# A nanobody against a Victivallales GNAT acetyltransferase

The target was an acetyltransferase (GNAT) family protein from Victivallales. Its binding site centered on one face of a helix, where small hydrophobic side chains lay between arginines, and extended onto neighboring strands.

Target sequence: MNSNSVEYRELSVISPEMTEEMTELYRQAGWLAPEESGAFIPRAMAGSTVALGVFDGSRLIGMGRAVSDGVSDAYIQDIAVSPDYRKRGIGGEIVRHIVAALRARGIDWIGLVGEPGTEHFYEELGFTRKPGYTLWKL

Starting nanobody (VHH) sequence: QVQLQESGGGLVQAGGSLRLSCAASGNINSDMVMGWYRQAPGKEREFVAGIYLTLRFYADSVKGRFTISRDNAKNTVYLQMNSLKPEDTAVYYCAAWSFSSNYDYWGQGTQVTVSS

Modelled complex:
């Protein structure tokens, strides 16, 4: 299999076309209702310490990001892969690329809130589950 | 189980260029994160540049002036430093991190001195 099927890129500027593609990834992940706007996405990505896109040719088929204080802590979030591209290891490679970018910057405390059922996925990537913590949302 | 050896440091005038090399040996694999840090006297060590697979990362202070690259056949990472400034004076360290062992590996450092 040729290695050119998908390409991983760190993102800086999010075009209108890419915003539409990311909005669809958010919807497919269940994070946006069909009527909800993705207009926040360019600012969210610009405010992220790492924003990563995965491309098949010119088409965005995966994404992820991390938010950090720039010194010690980072949180990985919004990991999404287009349904047609799932089960190919792309989700794991998104996380590995984000971790690599954070580690290269000297950030060594890296956390996340995993969706239910993703425990083995993150354990295989080297994360340790922290029992006794709960997510609180306003 | 990974040894890192820097070379290429030295004294250079402002506006000049240097190329640092980091030769890696031991238990090397292709998905190690490698990069460069620097530490000036009296300051904390700071990130300069990093490389993972096809991705390159740079501190804002060096973007456009420094370029990181890798020669996988030689297990060597390079830092091409152009348009050097006195503020770039520091000991430069090569570093590597392994996903499989979650260990940080560090070289001994090489001095870069940029005179005005």
């Amino acid at each position: 299999m040729n290695s050119n099927s998908v390409e991983y890129r760190e993102l800086s500027v999010i075009s209108p076309e890419m915003t539409e593609e990311m909005t669809e990834l958010y919807r497919q992940a269940g994070w946006l209702a069909p009527e909800e706007s993705g207009a926040f996405i360019p600012r969210a990505m610009a405010g992220s310490t790492v924003a990563l896109g995965v491309f098949d040719g010119s088409r965005l088929i995966g994404m992820g990001r991390a938010v950090s204080d720039g010194v010690s802590d980072a949180y990985i979030q919004d990991i999404a892969v287009s349904p047609d591209y799932r089960k190919r290891g792309i989700g794991g490679e998104i996380v590995r690329h984000i971790v690599a970018a954070l580690r290269a910057r000297g950030i060594d405390w890296i956390g996340l809130v995993g969706e239910p059922g993703t425990e083995h996925f993150y354990e295989e990537l080297g994360f340790t589950r922290k029992p006794g913590y709960t997510l609180w949302k306003l | 189980q990974v040894q890192l050896q820097e070379s290429g440091g030295g004294l250079v005038q402002a506006g000049g260029s240097l190329r640092l090399s980091c030769a890696a040996s031991g238990n090397i694999n292709s998905d190690m994160v490698m990069g460069w840090y620097r530490q000036a006297p009296g300051k904390e060590r700071e990130f300069v540049a990093g490389i993972y697979l096809t991705l390159r990362f740079y501190a804002d202070s060096v973007k456009g002036r420094f370029t990181i690259s890798r020669d996988n056949a030689k297990n060597t990472v390079y830092l091409q430093m152009n348009s050097l400034k006195p503020e770039d004076t520091a000991v430069y360290y090569c570093a590597a991190w392994s996903f499989s062992s979650n260990y940080d590996y560090w070289g001994q450092g090489t001095q870069v001195t940029v005179s005005s």

All structures and binding outcomes here were predicted by computation, and none was measured. Residues are numbered sequentially along each chain rather than by an antibody scheme. Each variant was made from and compared with the working design, the best one up to that point.

## The CDRs across the helix face

The first variant changed Phe99 to Leu in CDR3, where the ring had rested on target Arg96, Val99 and Ala100. The mutation was computed to be unfavorable. No reliable binding pose emerged, but in these surroundings the smaller side chain may have covered the helix less well.

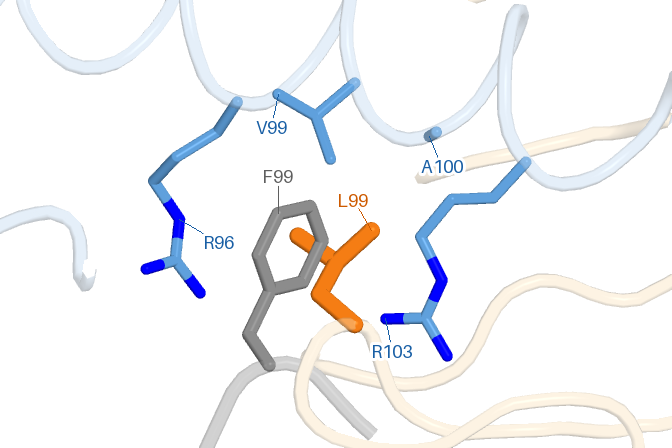
Binder Phe99 to Leu near target Arg96, Val99, Ala100 and Arg103, with the old side chain in gray, the new one in orange and target residues in blue. Each close-up shows one of several predicted models, with close polar atoms joined by dashes; the text counts only contacts that most of the models share.

Val33 to Ile in CDR1 was paired with Phe57 to Leu in CDR2. Both original residues touched target Ala100 and Ala104, and Phe57 also covered target Ala101. Together the mutations were computed to be strongly unfavorable, and the nanobody could not be placed with confidence. The close fit over the alanines was probably disturbed, though neither mutation could be blamed individually.

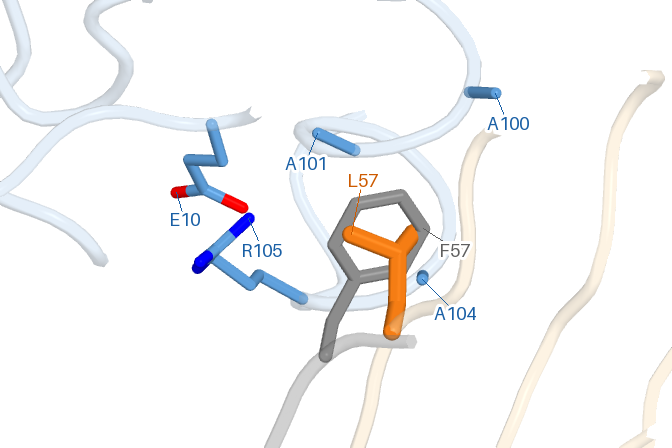
Binder Phe57 to Leu near target Ala100, Ala101 and Ala104.

Phe99 to Gln put a polar amide in place of the ring lying on target Arg96, Val99 and Ala100. This was computed to be strongly unfavorable and left the pose uncertain. Glutamine likely made a poor partner for a surface built largely of hydrocarbon.

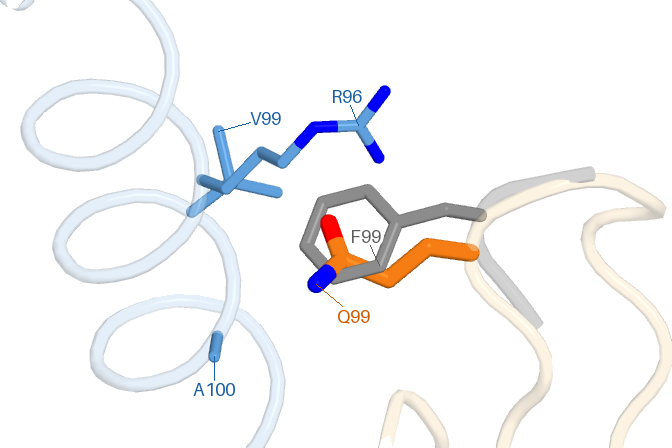
Binder Phe99 to Gln beside target Arg96, Val99 and Ala100.

Another variant combined Val33 to Leu, over target Ala100 and Ala104, with Thr54 to Arg, at a CDR2 position that only grazed target Tyr8. The computed outcome was strongly unfavorable. With no dependable model of the complex, crowding by leucine could not be told apart from an effect of the added charge.

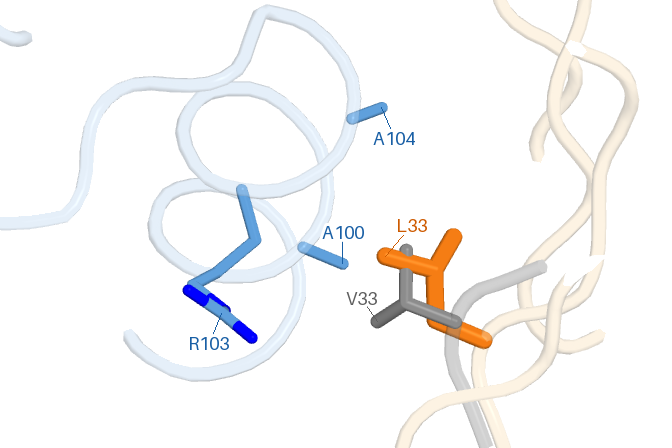
Binder Val33 to Leu near target Ala100, Arg103 and Ala104.

In CDR2, Tyr52 to Arg replaced a ring that lay against target His97 and Ala100. It was computed to be strongly unfavorable, with no well-defined pose. Losing the aromatic surface and bringing positive charge toward target Arg96 could both have contributed.

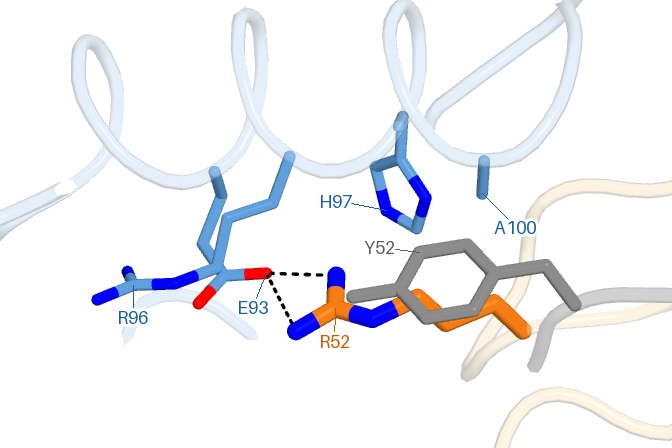
Binder Tyr52 to Arg with target Glu93, Arg96, His97 and Ala100.

Phe57 to Trp enlarged the ring covering target Ala100, Ala101 and Ala104. The change was computed to be unfavorable, and its contacts could not be established. Alanines bring a partner close to the helix backbone, which may have left little room for an indole.

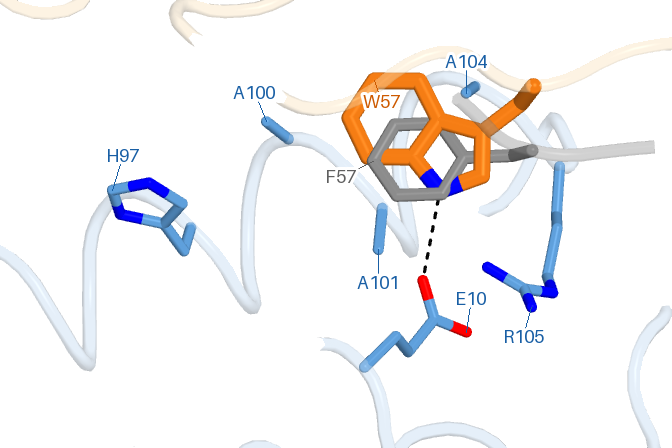
Binder Phe57 to Trp near target Glu10, Ala100, Ala101 and Ala104.

Asp31 to Arg reversed the charge of a CDR1 residue that formed a salt bridge with target Arg96. The reversal was computed to be strongly unfavorable. No trustworthy pose resulted, but turning an attraction into repulsion between arginines was the likely cause.

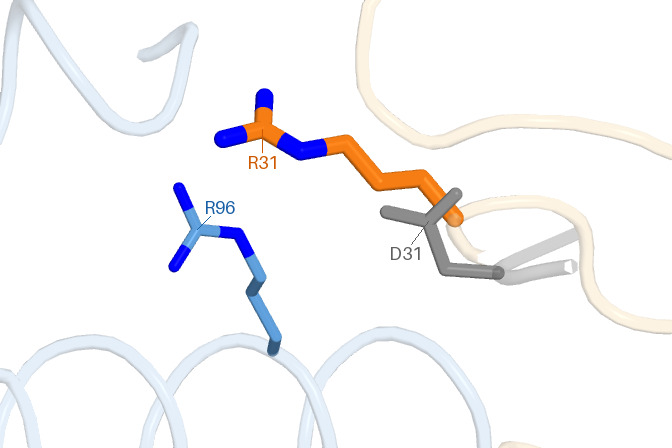
Binder Asp31 to Arg beside target Arg96.

Val33 to Glu introduced an acid where valine had touched target Ala100 and Ala104. This variant was computed to be strongly unfavorable and gave no convincing complex. Burying a carboxylate against methyl groups would probably strip it of water without supplying a polar partner. The starting sequence remained the working design.

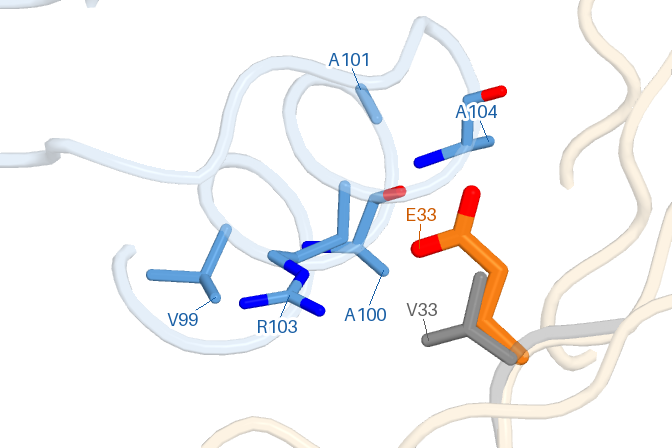
Binder Val33 to Glu, laid onto the earlier design's pose, near target Ala100, Arg103 and Ala104.

## CDR3 around target Arg103

Trp97 to Leu reduced a bulky CDR3 side chain that had leaned on target Val99 and Arg103. The mutation was computed to be strongly favorable and entered the working design. Leu97 kept the contact with target Arg103, which also gained a backbone hydrogen bond from binder Ser98. Binder Tyr37 now packed against target Ala104, and binder Leu55 against target Leu52.

In exchange, binder Val33 lost target Ala104, and binder Tyr37 lost its hydrogen bonds to the backbone of target Arg103 and Gly106. Such widespread changes suggested that removing the indole let the whole nanobody settle differently on the helix.

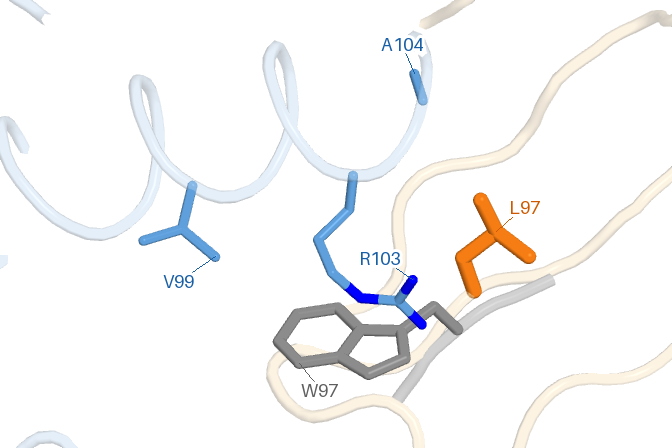
Binder Trp97 to Leu near target Val99, Arg103 and Ala104.

Ser98 to Tyr added a ring at the residue making that backbone hydrogen bond to target Arg103. The result was computed to be unfavorable. The bond survived, but binder Phe99 traded contacts with target Leu125 and Phe127 for target Ala100, and binder Tyr37 stopped packing on target Ala104. The tyrosine may have displaced its neighbors while adding no contact of its own.

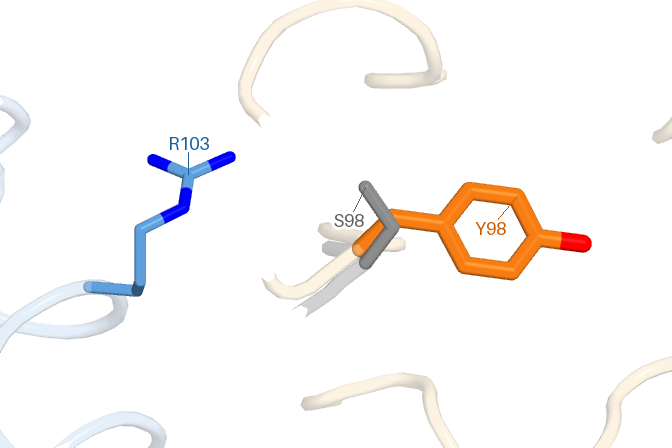
Binder Ser98 to Tyr beside target Arg103.

Asp104 to Glu lengthened the acid that formed a salt bridge with target Arg103. Although the charge was preserved, this was computed to be unfavorable. The glutamate found no stable partner, and binder Leu97 also lost target Arg103. Binder Phe99 left target Leu125, while binder Val33 shifted from target Ala100 to Ala104. The extra methylene probably put the carboxylate out of position.

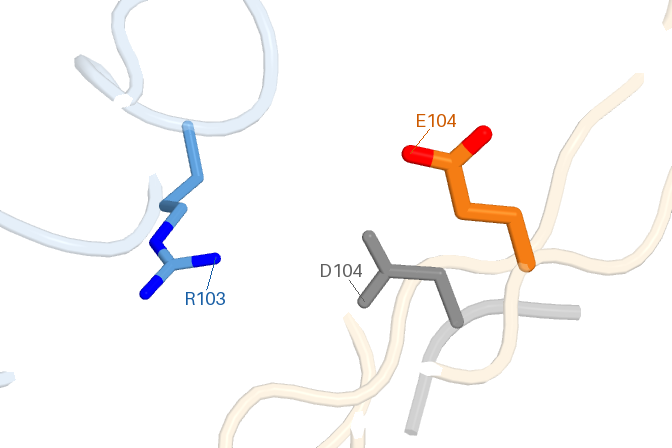
Binder Asp104 to Glu beside target Arg103.

Leu97 to Val shortened the side chain resting on target Arg103, a change computed to be unfavorable. Valine still touched that arginine, but binder Phe99 no longer reached target Leu125 and Phe127. A shorter, beta-branched residue may have supported the loop less well.

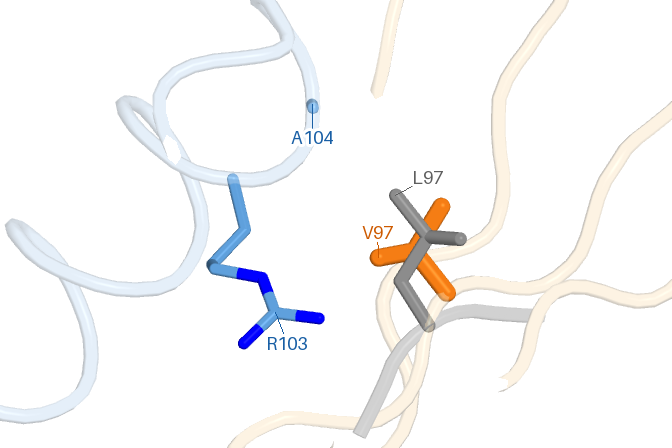
Binder Leu97 to Val near target Arg103 and Ala104.

Phe99 to Leu was then made in the design carrying Leu97, where the ring touched target Arg96, Val99, Leu125 and Phe127. Here it was computed to be favorable, and it was carried forward. Leu99 sat on target Arg96, Val99 and Ala100, and binder Ser101 gained a hydrogen bond to target Arg103. The same mutation had been disfavored alongside Trp97, so binder residue 97 probably shaped how the loop presented residue 99 to the helix.

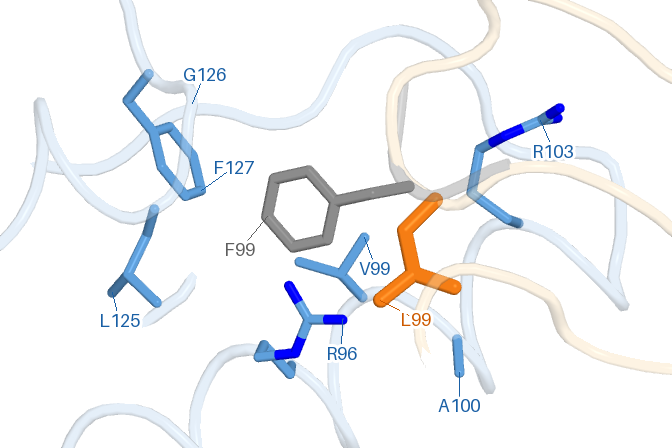
Binder Phe99 to Leu with target Arg96, Val99, Ala100, Arg103, Leu125 and Phe127.

Asp104 to Tyr exchanged the salt-bridge partner of target Arg103 for an uncharged aromatic residue. The effect was computed to be about neutral, so aspartate stayed. Tyrosine hydrogen-bonded to the backbone of target Arg103, and binder Tyr58 gained a backbone hydrogen bond with target Arg105. Binder Leu99 moved from target Arg96 and Val99 onto Arg103, and binder Tyr52 lost target Arg96. The gains apparently offset the losses.

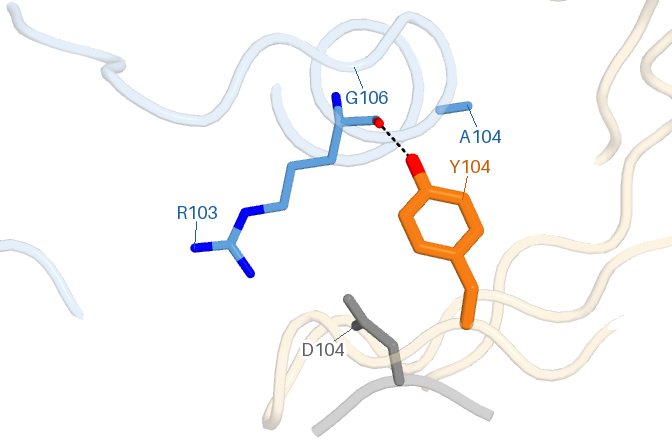
Binder Asp104 to Tyr near target Arg103, Ala104 and Gly106.

Leu97 to Tyr placed a ring at a position that by then only brushed target Arg103 and Ala104. It was computed to be strongly unfavorable, with no reliable pose. Taken with the tryptophan result, this suggested that large aromatics here kept the nanobody from seating well.

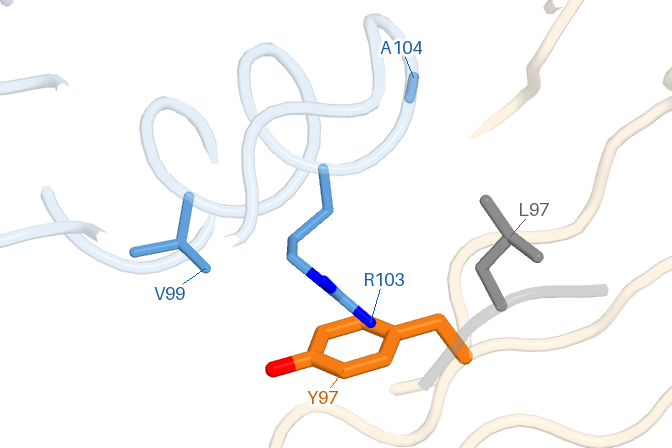
Binder Leu97 to Tyr near target Val99, Arg103 and Ala104.

## CDR2 and CDR3 along the helix and its edges

Tyr58 to Arg in CDR2 came with Leu99 to Pro in CDR3. The tyrosine had made slight contact with target Arg105, while the leucine covered target Arg96, Val99 and Ala100. The pair was computed to be unfavorable. Binder Arg58 held no consistent contact, and Pro99 merely skimmed target Val99 and Arg103. Lost packing or a stiffened loop could explain this, but the mutations were not tested separately.

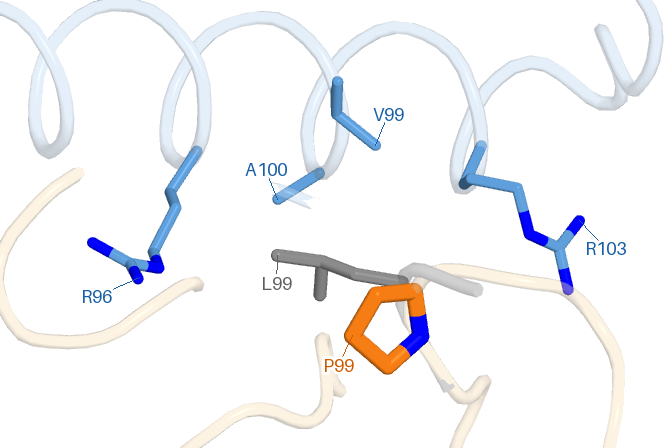
Binder Leu99 to Pro near target Arg96, Val99, Ala100 and Arg103.

Leu53 to Arg and Arg56 to Thr were made together in CDR2. The leucine had lightly touched target Glu93 and His97, and the arginine had just reached target Glu10. This combination was computed to be favorable, and both mutations were kept. Binder Arg53 formed a salt bridge with target Glu93 and lay against target His97, while binder Thr56 had no lasting contact. The new pairing plausibly outweighed repulsion from nearby target Arg96, although neither mutation's share was isolated.

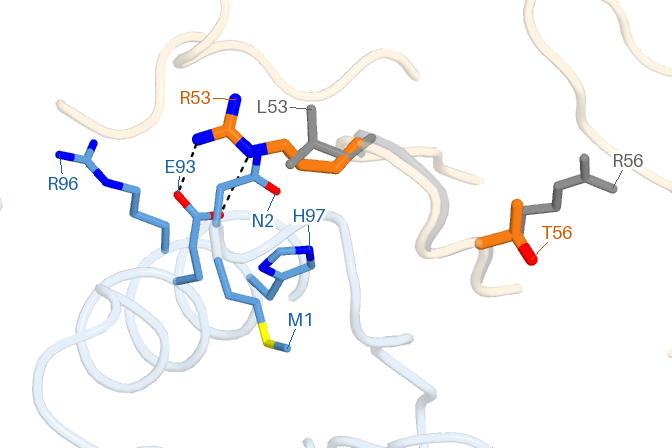
Binder Leu53 to Arg and Arg56 to Thr, with target Glu93, Arg96 and His97.

## The whole interface

The best design overall carried Leu53 to Arg, Arg56 to Thr, Trp97 to Leu and Phe99 to Leu. It was computed to be far more favorable than the start, and its interface was predicted with confidence.

Final sequence: QVQLQESGGGLVQAGGSLRLSCAASGNINSDMVMGWYRQAPGKEREFVAGIYRTLTFYADSVKGRFTISRDNAKNTVYLQMNSLKPEDTAVYYCAALSLSSNYDYWGQGTQVTVSS

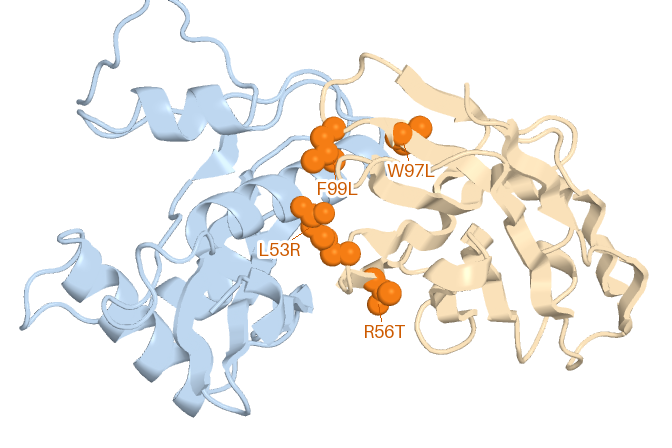
The whole final complex, with the target in pale blue, the binder in pale orange and side chains that differ from the start as orange spheres.

The predictions favored a close-fitting, uncharged cover over target Ala100, Ala101 and Ala104, supplied by binder Val33, Tyr52 and Phe57. Framework Tyr37 and Phe47 met the helix around target Ala104, and binder Leu55 reached the strands, though these positions were never varied. In CDR3, the preferred side chains were medium-sized and aliphatic: leucine at 97 and, once that was present, leucine at 99.

Around this core, the predictions favored complementary charges, with binder Asp31 facing target Arg96 and binder Arg53, introduced together with Thr56, facing target Glu93. Target Arg103 was held by a backbone hydrogen bond from binder Ser98 and a salt bridge from binder Asp104, where tyrosine did about as well.

By the same predictions, a binder should avoid large aromatics or valine at 97, tyrosine at 98, glutamine at 99, tryptophan at 57, arginine at 31 or 52, and glutamate at 33 or 104.